# Fitting a helical minibinder to a Barstar family protein

A surface that mixes greasy and polar groups poses a double problem. A binder must cover the hydrocarbon without crowding it, while offering partners to any polar groups it shields from water. The site here, on a Barstar family protein from Streptomycetaceae, combined leucines, phenylalanines and a methionine with polar and charged side chains. Every structure and verdict below reflects how a predictive model saw the interface, and none comes from an experiment.

Target sequence: MTAEVLPVELLLRNLKFRPSMFFLDGSFAQYVAFFSGFGVSSEAAEVPFLDGFAEWIAAHARSGHNLTWPTLVLRSIWPEWNGSVSDWSKLDSISDKHAVRVLFELLAAFKGIDPGVLGLATDGTP

Starting binder, 63 residues: SEEKEFAREVFKEALKAVKSGEIKTEEDLERFMKDVAKKAKKKGEDVPSFVFGFVYLIFLASQ

Backbone model:
């Protein structure tokens, strides 16, 4: 019980706190590119990581459309979001950090990981 | 595609290096990933970031 079965917590923790280790700048757009490629390639490596993530978000966001998971993440913050991929790369710094935080909150919930491992506040406790 | 073939070659090299003990620590892994990025950059190419995510998972699975 004390050991993690798959080191998914370590991967997500390092992605969030040390993005440069993966040649990422910590922006929402770069995380989107990472997880999108990672999800597609996990089938070839037989290491499912994001299987069902988009469907899971859609079920909880009540969208029900053929929306991609990055759009669903953004709509969880801005319900009327309808921007394109190029608009993701132009989010201002505050909005970008908010989108990244929500992305990792959704990933933690989807994977059953304690948000505290990723430095995310669950209820405002210090 | 060329991107998938490149990725598979990198994964094979990473797995071999982990199995042989050439990559034992995170420092070894970071050096490996930097070398891959440098070789691609010399050819005028950027390595897709998901490749390094898979390399990291290969390393973690060996722990």
């Amino acid at each position: 019980m004390t050991a993690e079965v798959l080191p998914v917590e370590l991967l997500l923790r390092n992605l969030k706190f040390r993005p440069s280790m993966f040649f990422l700048d910590g922006s929402f757009a770069q995380y989107v590119a990472f997880f999108s490629g990672f999800g597609v390639s996990s089938e070839a490596a037989e290491v499912p990581f994001l299987d069902g993530f988009a469907e899971w978000i859609a079920a909880h966001a009540r969208s029900g459309h053929n929306l991609t998971w990055p759009t669903l993440v953004l709509r969880s913050i801005w319900p009327e979001w309808n921007g394109s991929v190029s608009d993701w790369s132009k989010l201002d710094s505050i909005s970008d950090k908010h989108a990244v935080r929500v992305l990792f909150e959704l990933l933690a919930a989807f994977k059953g990981i304690d948000p505290g491992v990723l430095g995310l506040a669950t209820d405002g406790t210090p | 595609s060329e991107e998938k073939e490149f990725a598979r070659e990198v994964f094979k090299e990473a797995l071999k290096a982990v199995k042989s003990g050439e990559i034992k620590t995170e420092e070894d892994l970071e050096r490996f990933m930097k070398d891959v990025a440098k070789k691609a950059k010399k050819k005028g190419e950027d390595v897709p970031s998901f490749v390094f995510g898979f390399v990291y998972l290969i390393f973690l699975a060996s722990q």

The binder's second helix initially lay against the target's R18, M21 and F23, while its third helix reached from the target's P7 and L11 across to F38 and S41. Each candidate was made from the best design so far and compared with it.

## E26L

E26L was predicted to be damaging. In the binder's second helix, E26 had formed a salt bridge with target R18, and with leucine there the model could no longer place the binder reliably. Leucine cannot pair with a positive charge, so the missing bridge was a plausible cause. The starting design was retained.

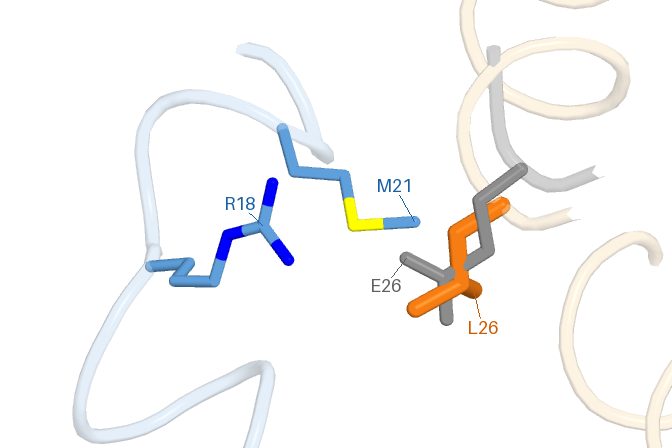
E26L beside target R18 and M21, with the old side chain in gray, the new one in orange and target residues in blue. Throughout, dashed lines are the polar contacts of just the one model drawn; the text counts only contacts that most of the models share.

## L60A

The prediction for L60A was strongly advantageous. Near the end of the binder's third helix, L60 had rested against target P7 and L10. Alanine touched only P7, while binder Y56 gained contact with L10. The smaller side chain may have let the helix settle more comfortably against the target. This became the best design so far.

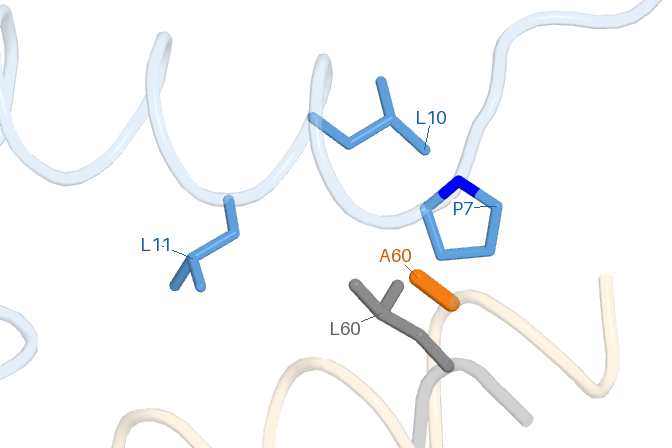
L60A with target P7, L10 and L11.

## Y56D

Y56D came out as severely damaging in the prediction. The binder's Y56, in the third helix, had nestled among target L10, L11, N14, M21 and F22 and hydrogen-bonded to N14. With aspartate, no dependable binding arrangement emerged. A short, charged side chain probably left this largely hydrophobic patch unfilled and was costly to remove from water. Tyrosine stayed.

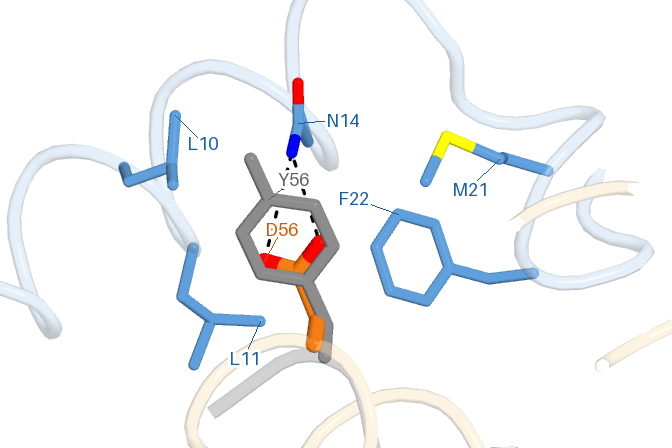
Y56D with target L10, L11, N14, M21 and F22.

## E30P + A60V

Together, E30P + A60V were predicted to be highly damaging. Binder E30 had paired with target R18 and leaned against M21, and binder A60 had touched target P7, but the candidate's placement was too uncertain to assign new contacts. Proline removes the charge and tends to disrupt the middle of a helix, while valine adds branched bulk where trimming had helped. Either could have been responsible, and neither was kept.

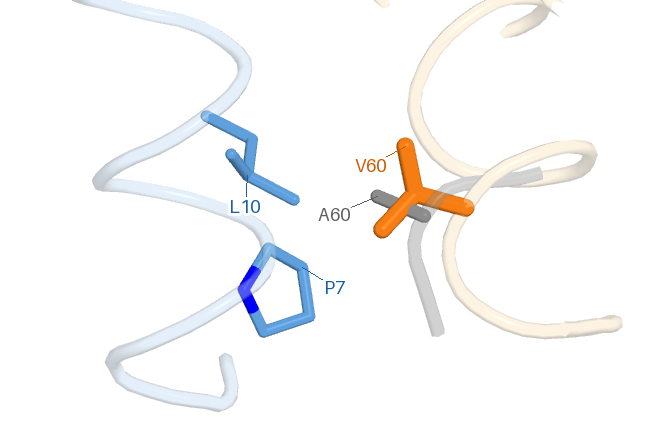
A60V with target P7 and L10.

## A37R + F50Y

A37R + F50Y was predicted to be advantageous. In the binder's second helix, arginine continued alanine's contact with target F23, and binder M33 and K34 now met that ring too. In the third helix, tyrosine preserved phenylalanine's contacts with target G37, F38 and S41, while binder S49 lost its steady contact with target L24. Fuller coverage of F23 may have helped, but the credit could not be divided between the substitutions. Both entered the best design so far.

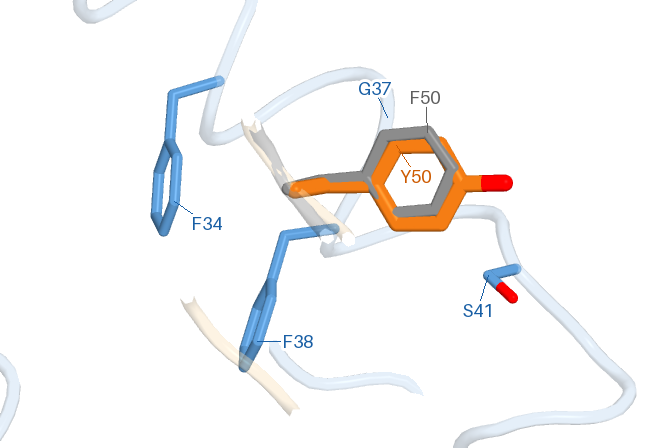
F50Y with target F34, G37, F38 and S41.

## K38S

The model predicted K38S to be tolerated, with essentially no change. Neither lysine nor serine at this position in the binder's second helix made a lasting contact with the target, which probably explained the indifference. The substitution was not adopted.

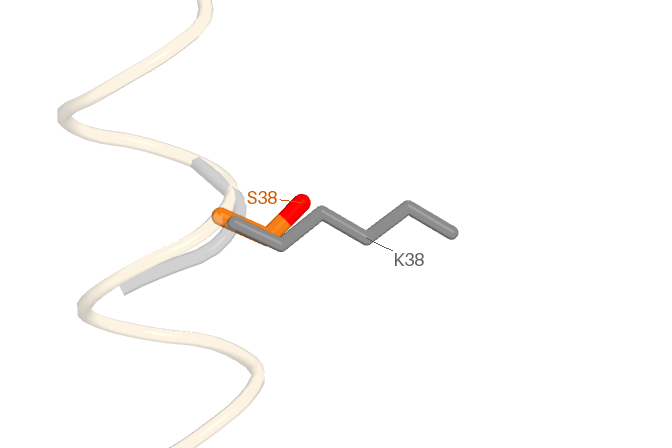
K38S, with no target residue close enough to be drawn.

## F54H

For F54H, the predicted effect was advantageous. Phenylalanine in the binder's third helix had lain against target F38, S41, A44 and A45. Histidine kept F38 and S41, exchanged the alanines for V40, and hydrogen-bonded to the backbone of target G39. Binder Y50 meanwhile lost contact with target S41.

Histidine offers a flat ring with nitrogens that can hydrogen-bond, so it probably satisfied a backbone group that phenylalanine could not. The best design so far now carried L60A + A37R + F50Y + F54H.

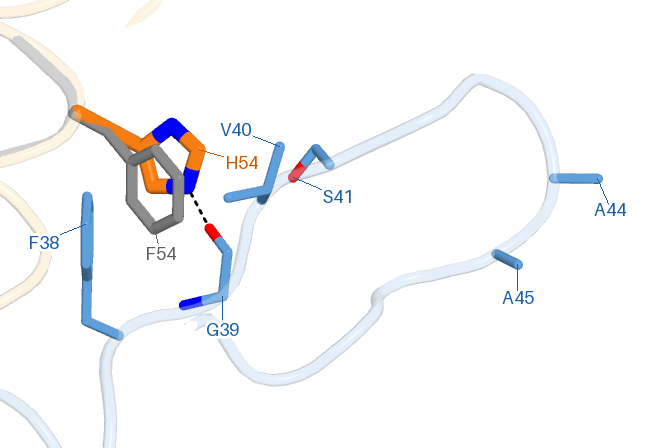
F54H with target F38, G39, V40, S41, A44 and A45.

## Y50H + H54F

Combining Y50H + H54F was predicted to be damaging. Histidine at binder position 50 touched target F34 and G37, where tyrosine had touched G37 and F38. Phenylalanine at 54 met target F38 and A45 but lacked the bond to G39. Elsewhere, binder E26 lost target M21, and binder L57 lost target F38. Undoing F54H likely contributed, although the effect of Y50H could not be separated. The pair was discarded.

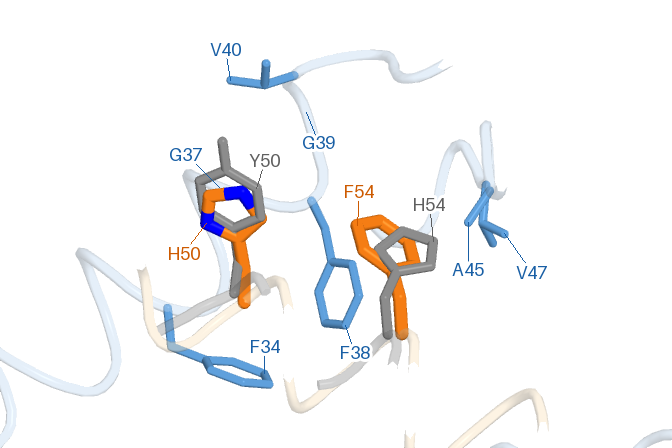
Y50H + H54F with target F34, G37, F38, G39, V40, A45 and V47.

## S49P

S49P was tolerated, leaving the prediction about level. Serine, early in the binder's third helix, had only grazed target F22, L24 and F34, whereas proline sat against L24. Proline is often accommodated near the start of a helix, but its contact brought no clear benefit, and serine remained.

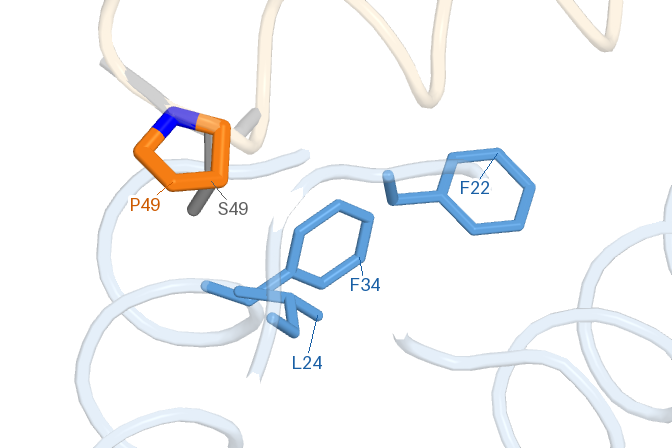
S49P with target F22, L24 and F34.

## L57N

A damaging effect was predicted for L57N. Leucine in the binder's third helix had fitted against target P7, L11 and F38, which asparagine merely brushed. Binder H54 switched its hydrogen bond from target G39 to S41, binder Y50 regained S41, and binder E26 lost target M21. A polar amide was probably a poor match for these nonpolar neighbors, so leucine was retained.

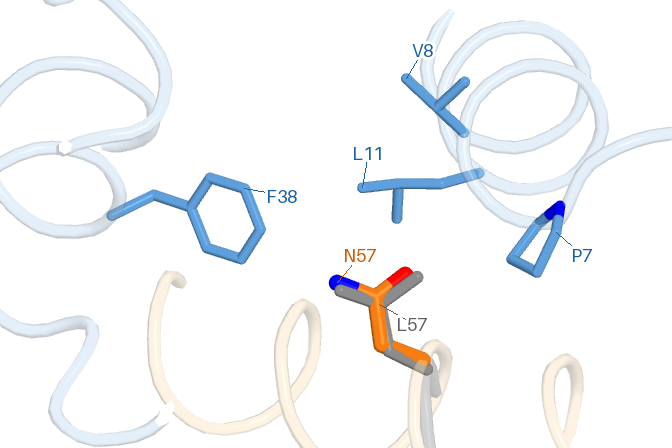
L57N with target P7, V8, L11 and F38.

## K4R + S49D

The pair K4R + S49D was predicted to be very damaging. In the binder's first helix, K4 had formed a salt bridge with target E46, but arginine lay against V40 instead. Aspartate at 49, like serine, made only glancing contacts, now with target F23, L24 and Q30.

The whole binder shifted. Its R8 paired with target E43 and its F11 met target V40 and S41, while its E26 and E30 both lost their bridges to target R18. The new contacts evidently did not compensate, though which substitution drove the movement was unclear. Neither was carried forward.

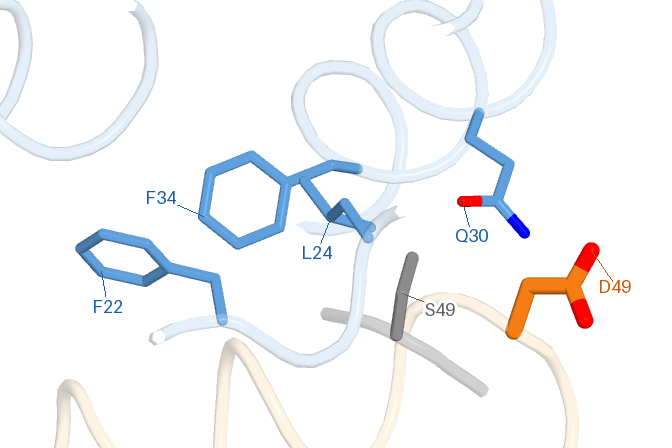
S49D with target F22, L24, Q30 and F34.

## K34R + H54F

K34R + H54F was damaging according to the prediction. Arginine at binder position 34 maintained lysine's contact with target F23. Phenylalanine at 54 touched target F38, S41, A45 and V47, giving up V40 and the G39 bond. Binder K4 gained a salt bridge to target E43 and binder F11 reached target A44, but binder L57 again lost target F38. The result was consistent with a preference for histidine at 54 and left K34R's own effect unresolved. Both were set aside.

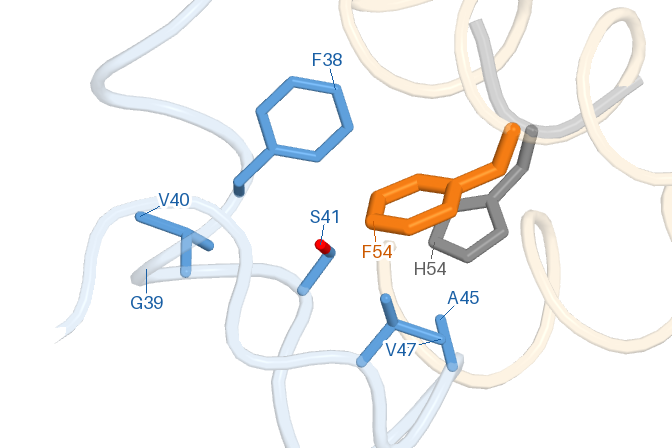
H54F with target F38, G39, V40, S41, A45 and V47.

## Y56I

Y56I was predicted to be heavily damaging. Isoleucine still touched target L10, L11, N14 and F22, but lacked tyrosine's contact with M21 and its hydrogen bond to N14. Binder Y50 gained target F34, while the binder's E26 and H54 lost their links to target M21 and G39, respectively. Taken with Y56D, this suggested that neither greasiness nor polarity alone could replace tyrosine's long ring and hydroxyl. Y56 was kept.

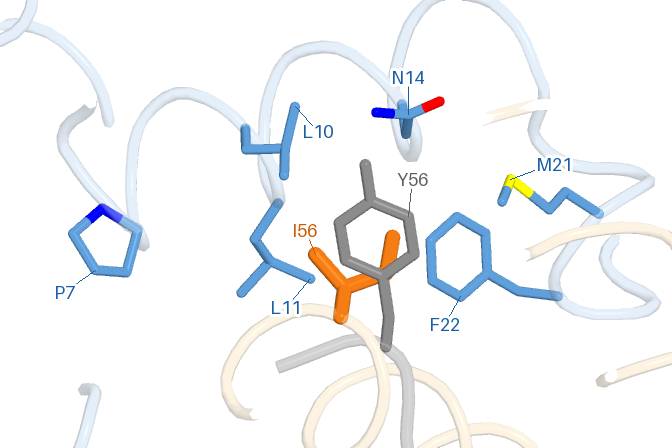
Y56I with target P7, L10, L11, N14, M21 and F22.

## R37K

The substitution R37K was predicted to be damaging. Lysine touched target F23 as arginine had, but binder E26 lost target M21 and binder H54 lost its bond to target G39. Positive charge alone was apparently insufficient, although the local contacts did not explain the difference. Arginine stayed.

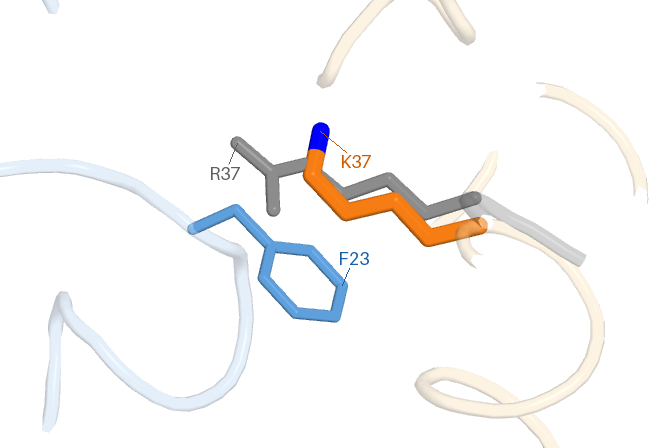
R37K beside target F23.

## R37M

With R37M, the prediction was for a tolerated, roughly neutral change. Methionine also lay against target F23, although binder M33 lost that ring and binder E26 lost target M21. Charge therefore seemed dispensable at 37. Arginine's flat end group and methionine's sulfur-containing chain may both suit an aromatic ring better than lysine's compact charged tip. Without a gain, methionine was not adopted.

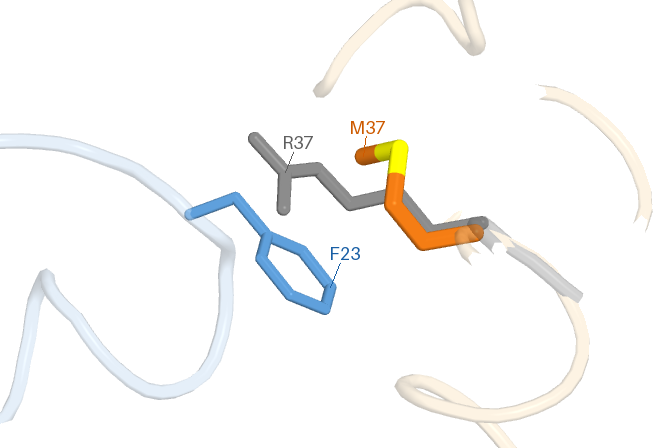
R37M beside target F23.

## A61N

A61N was predicted to be tolerated, making little difference. Near the end of the binder's third helix, alanine had just skimmed target P7, and asparagine made fuller contact. This peripheral contact seemed to add little, so alanine remained.

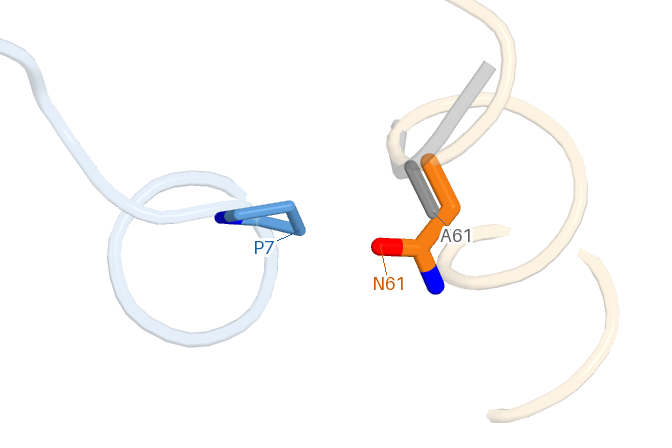
A61N beside target P7.

## What the predictions favor

The best design overall carried A37R + F50Y + F54H + L60A. It was predicted to be far better than the start, with a confidently modelled interface.

Final binder: SEEKEFAREVFKEALKAVKSGEIKTEEDLERFMKDVRKKAKKKGEDVPSYVFGHVYLIFAASQ

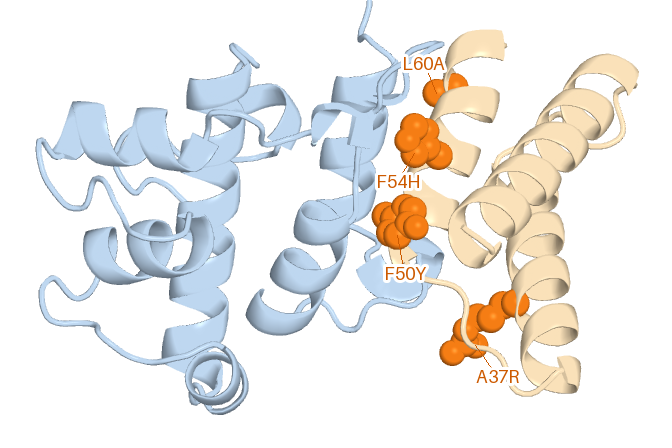
The final complex, with the target in pale blue, the binder in pale orange and side chains that differ from the start as orange spheres.

Along the binder's third helix, the predictions favored tyrosine at 56 to cover the target's L10, L11, M21 and F22 and bond to N14. They also favored hydrophobic leucine at 57 against target P7, L11 and F38, a small alanine at 60 beside target P7, and histidine at 54 to reach the target's G39 backbone. Aromatic side chains at 50 and 52 covered target F38 and F23, though tyrosine at 50 was never tested alone and 52 was never varied.

Along the second helix, the favored design paired glutamates at 26 and 30 with target R18 and gathered M33, K34 and R37 around target F23, with methionine a comparable option at 37. In the first helix, K4 paired with target E46. Binder positions 38, 49 and 61 accepted serine, proline and asparagine, respectively, without benefit.

The predictions argued against leucine at 26 or 60, lysine at 37, phenylalanine at 54, aspartate or isoleucine at 56, and asparagine at 57. E30P + A60V and K4R + S49D were disfavored as pairs. Overall, they favored nonpolar side chains sized to the available space, with polar groups placed where the target offered a partner.